The target is a VRR-NUC domain-containing protein from Acetobacteraceae.

Target sequence: MRRNRAEDILHTSIAKYLTLAEPEGFFWTSIENRRNGRNEGGRRKERGCKAGVPDILTIYRGSVLFLEVKSLKGRLQPSQKERIPEINNAGAGVVIVKSVEDVFHALTRKIVA

Starting minibinder sequence: MDAEDIFFEAIRRFNSFIEDEDGDDEEDIEELLEEFEEAEEFFDSLPEDDDSEIVRLMKKLLEVVADTLEEIKADEKQ

All structures and binding effects here are computed rather than measured, and may be mistaken.

## Mutant 1

The binder receives E19->T + I54->M + L57->K. E19 hydrogen-bonds to the backbone of target L72, I54 touches target F104, and L57 lies against target F104 and L107. The mutant scores far below the starting design, which remains the running best. No reliable pose emerges. A lysine among nonpolar groups is a plausible cause, though the changes are not separated.

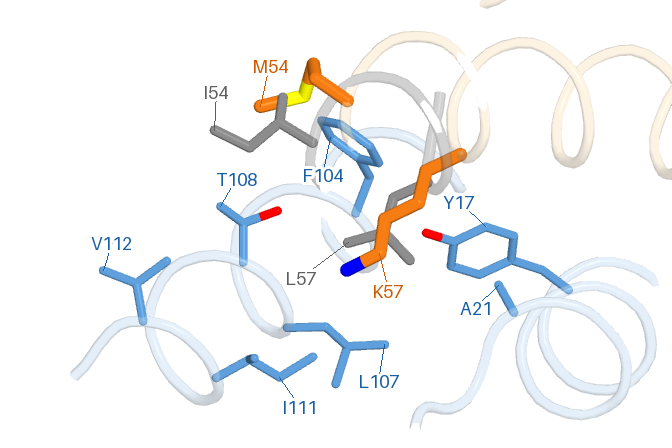
Binder L57->K + I54->M near target Y17, F104 and L107, with old side chains gray, new ones orange and target residues blue. The close-ups each come from a single predicted structure, whose polar contacts are dashed; the discussion ignores those that don't recur across predictions.

## Mutant 2

In F17->L + L61->I, binder F17 originally grazes target R5, while L61 contacts target Y17 and V100. Computed binding goes down sharply. The binder cannot be placed with confidence, and the original contacts do not explain so large a cost for conservative changes.

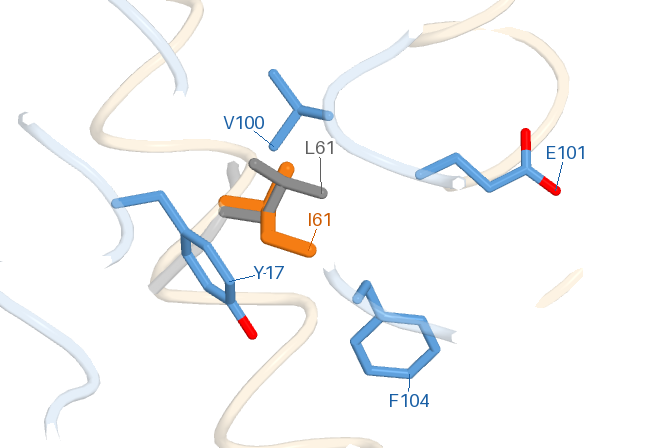
Binder L61->I beside target Y17, V100 and F104.

## Mutant 3

D24->F + L57->P + L61->M replaces a loop aspartate with no steady partner and two leucines adjoining target Y17. The combination is predicted to destabilize the complex greatly. F24 reaches target R5 and M61 adds target F104, but P57 loses target L107 and its backbone hydrogen bond to Y17. Binder F7 and F8 also leave target F104. Proline probably distorts helix 3.

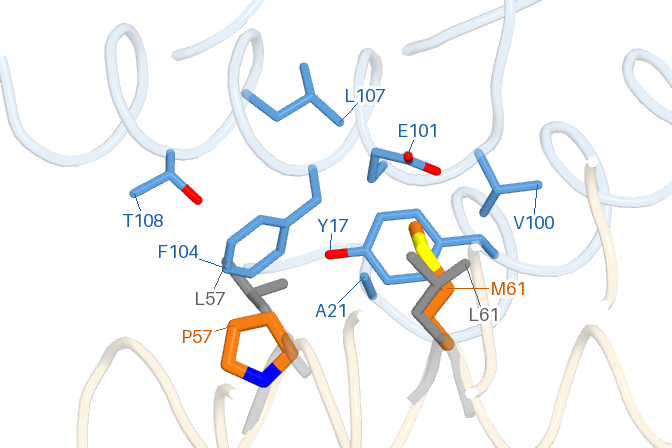
Binder L57->P + L61->M with target Y17, V100, F104 and L107.

## Mutant 4

F7->Y + F17->W alters two rings in helix 1, the first resting on target F104 and the second only brushing target R5. This pair scores far below the running best, with an uncertain binding mode. The added hydroxyl may suit the nonpolar contact poorly, or tryptophan may crowd the binder's fold.

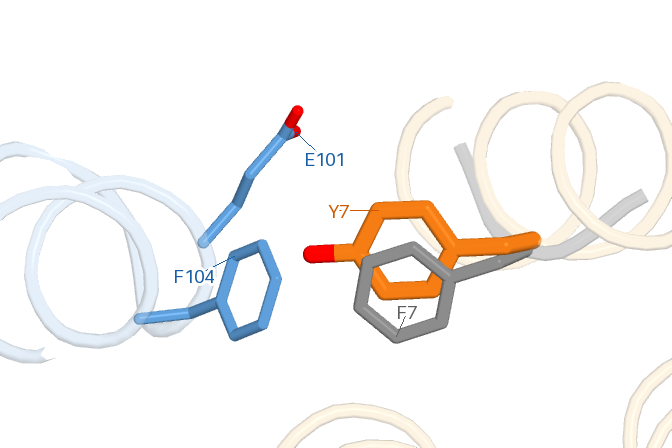
Binder F7->Y near target E101 and F104.

## Mutant 5

D24->G + I72->L changes the unpartnered loop residue and a helix 3 contact with target I9. Computed binding is essentially unchanged. Leucine still meets target I9 and glycine only skims target R5, suggesting that either aliphatic shape serves at binder position 72.

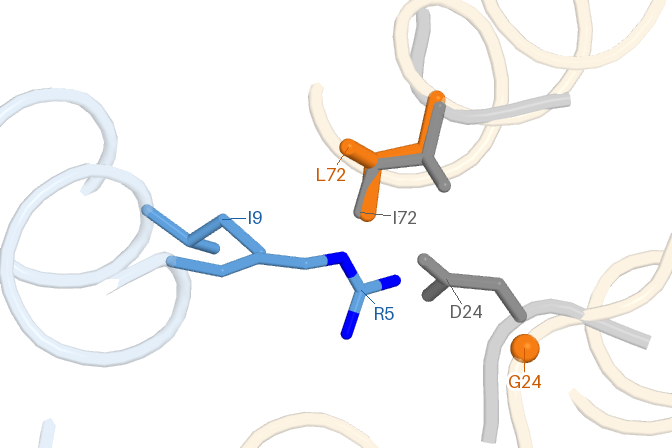
Binder D24->G + I72->L with target R5 and I9.

## Mutant 6

E27->R + L61->A pairs a helix 2 site lacking stable target contact with the leucine that spans target Y17 and V100. The mutant scores below the running best. A61 retains only Y17, binder I11 and F14 also lose target V100, and N15 loses its hydrogen bond to target E101. The smaller side chain may loosen packing in this particular background.

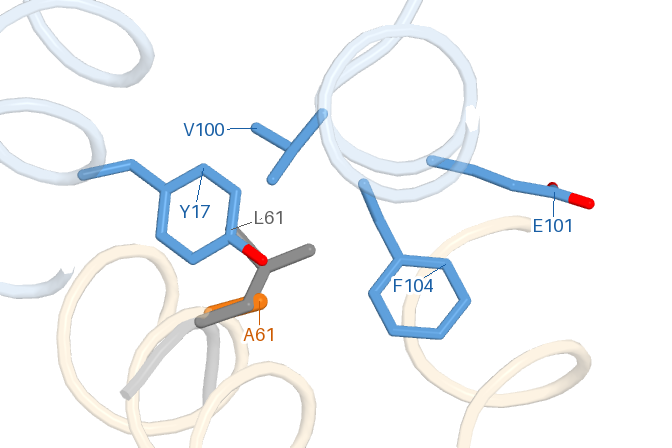
Binder L61->A beside target Y17, V100 and E101.

## Mutant 7

F14->L + N15->R changes helix 1 neighbors that respectively touch target V100 and hydrogen-bond to target E101. Computed binding goes down steeply. L14 has no steady partner, and R15 makes only glancing contacts, without a salt bridge to E101. Binder I11 and I18 lose target V100 and I9, so the helix probably sits less snugly.

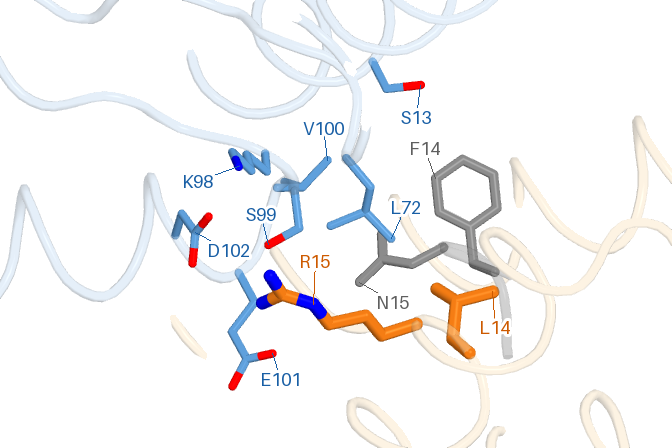
Binder F14->L + N15->R with target L72, K98, V100 and E101.

## Mutant 8

The changes are F17->R + L57->M + T68->K. Binder F17 lightly touches target R5, L57 meets target Y17, F104 and L107, and T68 hydrogen-bonds to target S13. Together they are predicted to destabilize the complex severely. No dependable pose is found, but long charged side chains may fit poorly at positions 17 and 68.

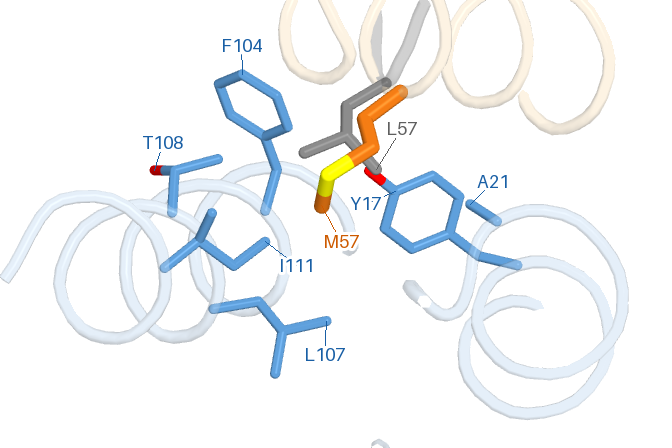
Binder L57->M among target Y17, F104 and L107.

## Mutant 9

In I18->Y + D24->N + D67->E, the original I18 contacts target I9 and hydrogen-bonds through its backbone to target R5. D24 lacks a steady partner, and D67 grazes target K16. Computed binding goes down. E67 forms a salt bridge with K16, but Y18 merely brushes target A6, and binder I11 and F14 lose target V100. The bulky tyrosine may displace helix 1.

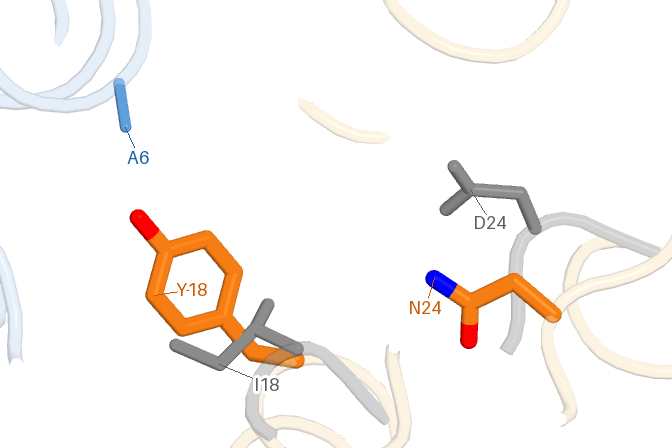
Binder I18->Y + D24->N near target A6, with the old binder laid onto the new pose.

## Mutant 10

N15->Q + L61->A replaces the hydrogen-bond partner of target E101 and the leucine on target Y17 and V100. It scores about level with the running best. Q15 bonds to the backbone of target K98 and touches S99, while A61 keeps only Y17. New salt bridges from binder R12 to target E101 and binder D67 to target K16 may offset the lost packing.

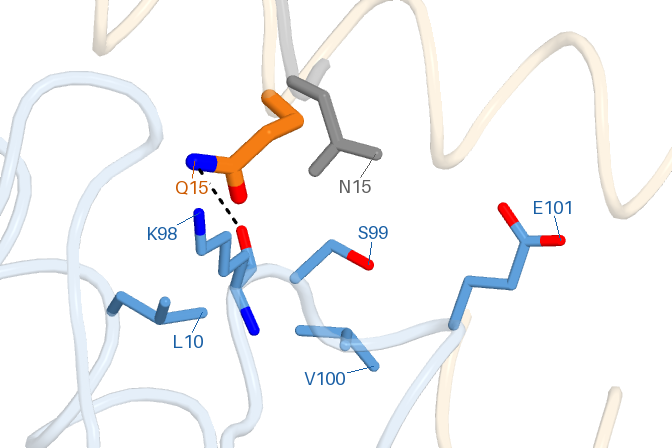
Binder N15->Q with target K98, S99 and E101.

## Mutant 11

N15->T + K60->F alters the asparagine bonded to target E101 and a helix 3 lysine lying against target Y17. Computed binding goes up, and this mutant becomes the running best. T15 trades the hydrogen bond for contact with target L72, and F60 covers target Y17, L20 and A21. Burying this nonpolar patch probably helps, although neither change is tested alone.

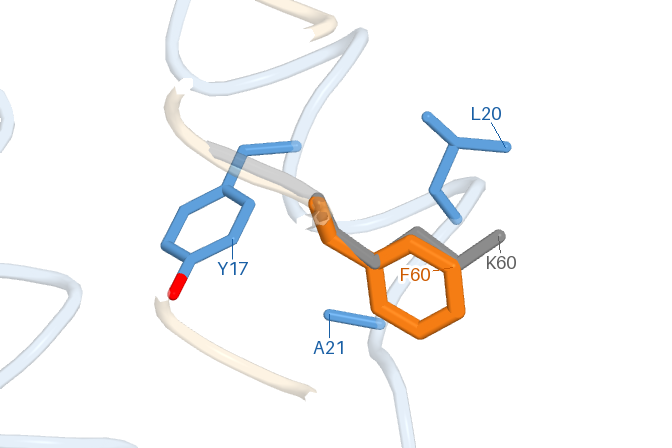
Binder K60->F beside target Y17, L20 and A21.

## Mutant 12

With T15 and F60 carried forward, the binder receives F7->H + E19->Q + E71->F. F7 touches target F104, E19 meets target S71 and L72, and E71 forms a salt bridge with target K16. The result scores far below the running best and has no trustworthy pose. A more polar ring at 7 and the loss of both acids could each contribute.

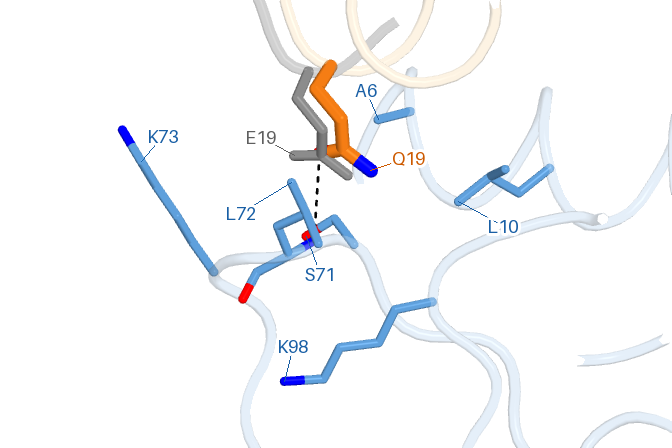
Binder E19->Q near target S71, L72 and K73.

## Mutant 13

In F8->I + F60->E + V64->E, F8 originally contacts target E101, F104 and H105, while F60 and V64 line the target helix bearing Y17. These changes are predicted to destabilize the complex strongly. The new contacts are uncertain, but placing carboxylates against a largely nonpolar surface probably carries a desolvation cost.

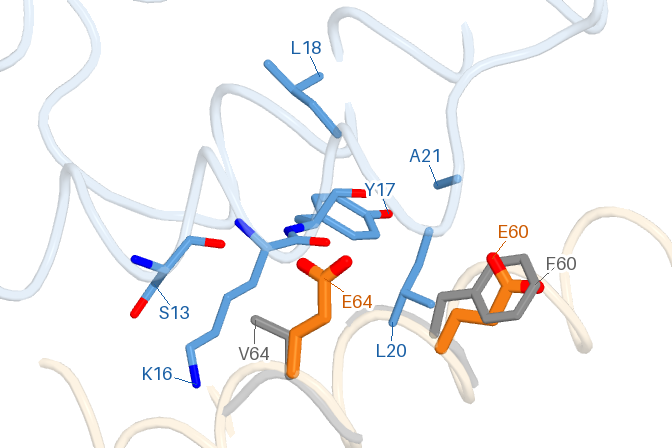
Binder F60->E + V64->E laid onto the earlier design's pose, with target K16, Y17 and L20.

## Mutant 14

E53->Q + L61->A + V64->A lies entirely in helix 3. E53 touches target I111, L61 target Y17 and V100, and V64 target S13, K16 and Y17. The mutant scores above the running best and replaces it. Q53 meets target V112, and both alanines keep Y17. Binder F14 gains target I9 and S13, and I18 gains target L10, although T68 loses its hydrogen bond to S13. Shortening both side chains may let the binder settle closer, which would fit the different results for L61->A in mutants 6 and 10, but no change is isolated.

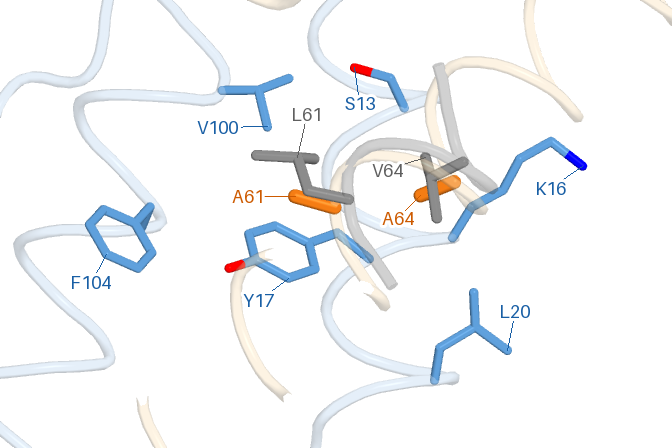
Binder L61->A + V64->A with target S13, K16, Y17 and V100.

## Mutant 15

Building on mutant 14, F14->D + L57->A + E71->A replaces a ring on target I9, S13 and V100, a leucine on target F104, L107 and T108, and the salt-bridge partner of target K16. Computed binding goes down by a wide margin, and the binder's placement is unresolved. Removing nonpolar bulk and a charge pair together is the likely cause.

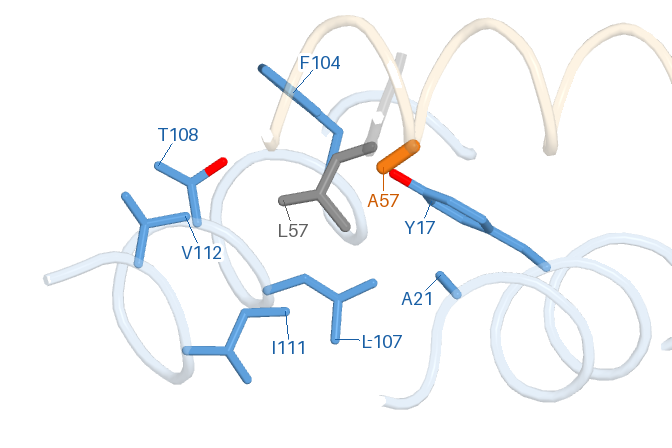
Binder L57->A laid onto the earlier design's pose, with target F104, L107 and T108.

## Mutant 16

In E19->R + L57->V + A61->W, E19 originally bonds to the backbone of target L72, L57 lies against target F104, L107 and T108, and A61 touches target Y17. The set is predicted to destabilize the complex greatly. No convincing pose results. Tryptophan may be too large here, and arginine may be repelled by nearby target lysines.

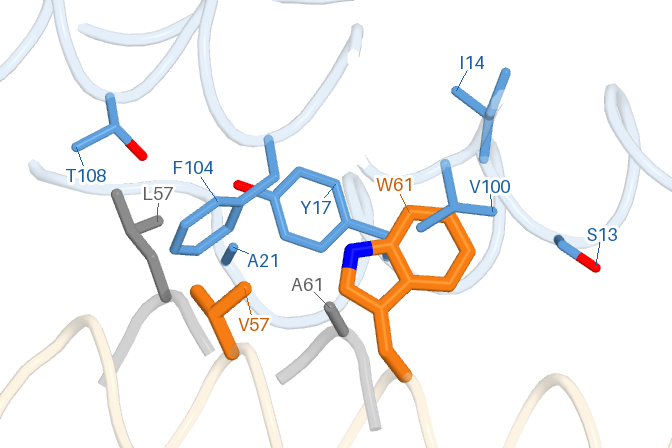
Binder L57->V + A61->W with target Y17, V100 and F104.

## Mutant 17

F60->L + D67->Q + E76->Q changes the ring on target Y17, L20 and A21, an aspartate touching target K16, and a glutamate without a steady partner. Computed binding holds about even, and the changes are not kept. L60 and Q67 retain the same partners, suggesting that position 60 needs nonpolar bulk more than aromaticity.

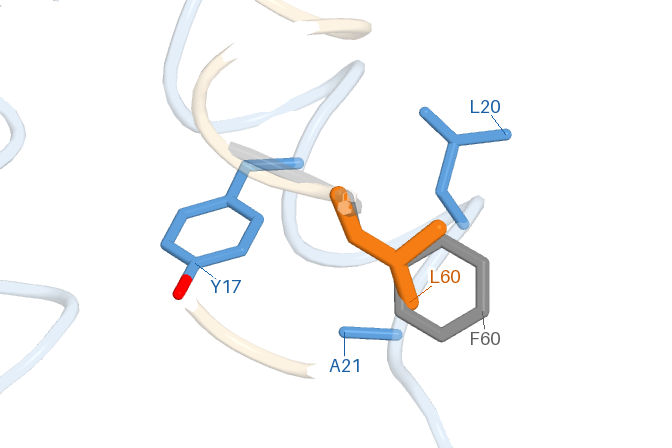
Binder F60->L beside target Y17, L20 and A21.

## Overall design and target preferences

The overall best is mutant 14, which carries N15->T + E53->Q + K60->F + L61->A + V64->A. It scores far above the starting design, and its interface is predicted with confidence.

Final sequence: MDAEDIFFEAIRRFTSFIEDEDGDDEEDIEELLEEFEEAEEFFDSLPEDDDSQIVRLMKFALEAVADTLEEIKADEKQ

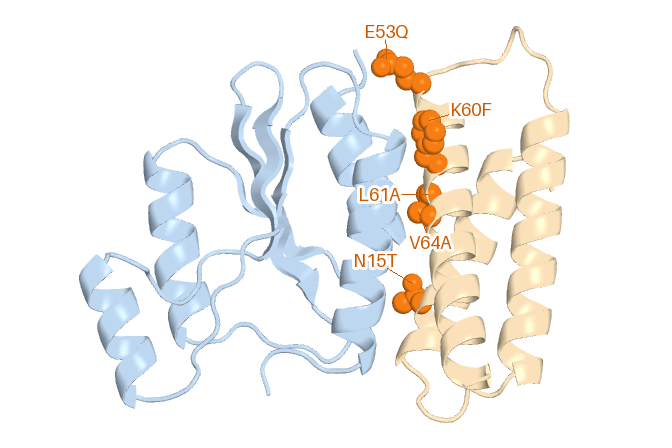
The final complex, with the target pale blue, the binder pale orange and side chains that differ from the start as orange spheres.

The predictions favor a mostly nonpolar face built from binder helices 1 and 3. F7, F8, I54, L57 and M58 surround target F104, while I11, F14 and I18 cover target V100, I9 and L10. Phenylalanine or leucine at 60 suits target Y17, L20 and A21. Alanines at 61 and 64 are favored together with Q53, and threonine at 15 together with F60. At the edges, the favored design keeps E19 for the backbone of target L72 and E71 for target K16. Binder positions 24, 67, 72 and 76 tolerate some variation.

The predictions disfavor charge at binder positions 14, 57 and 64, an acid at 60, proline within helix 3, and large rings at 18 or 61. Every mutant replacing binder F7, F17, E19 or L57 scores far below its running best. These residues are best retained, although each was changed only in combination and its individual contribution remains an inference.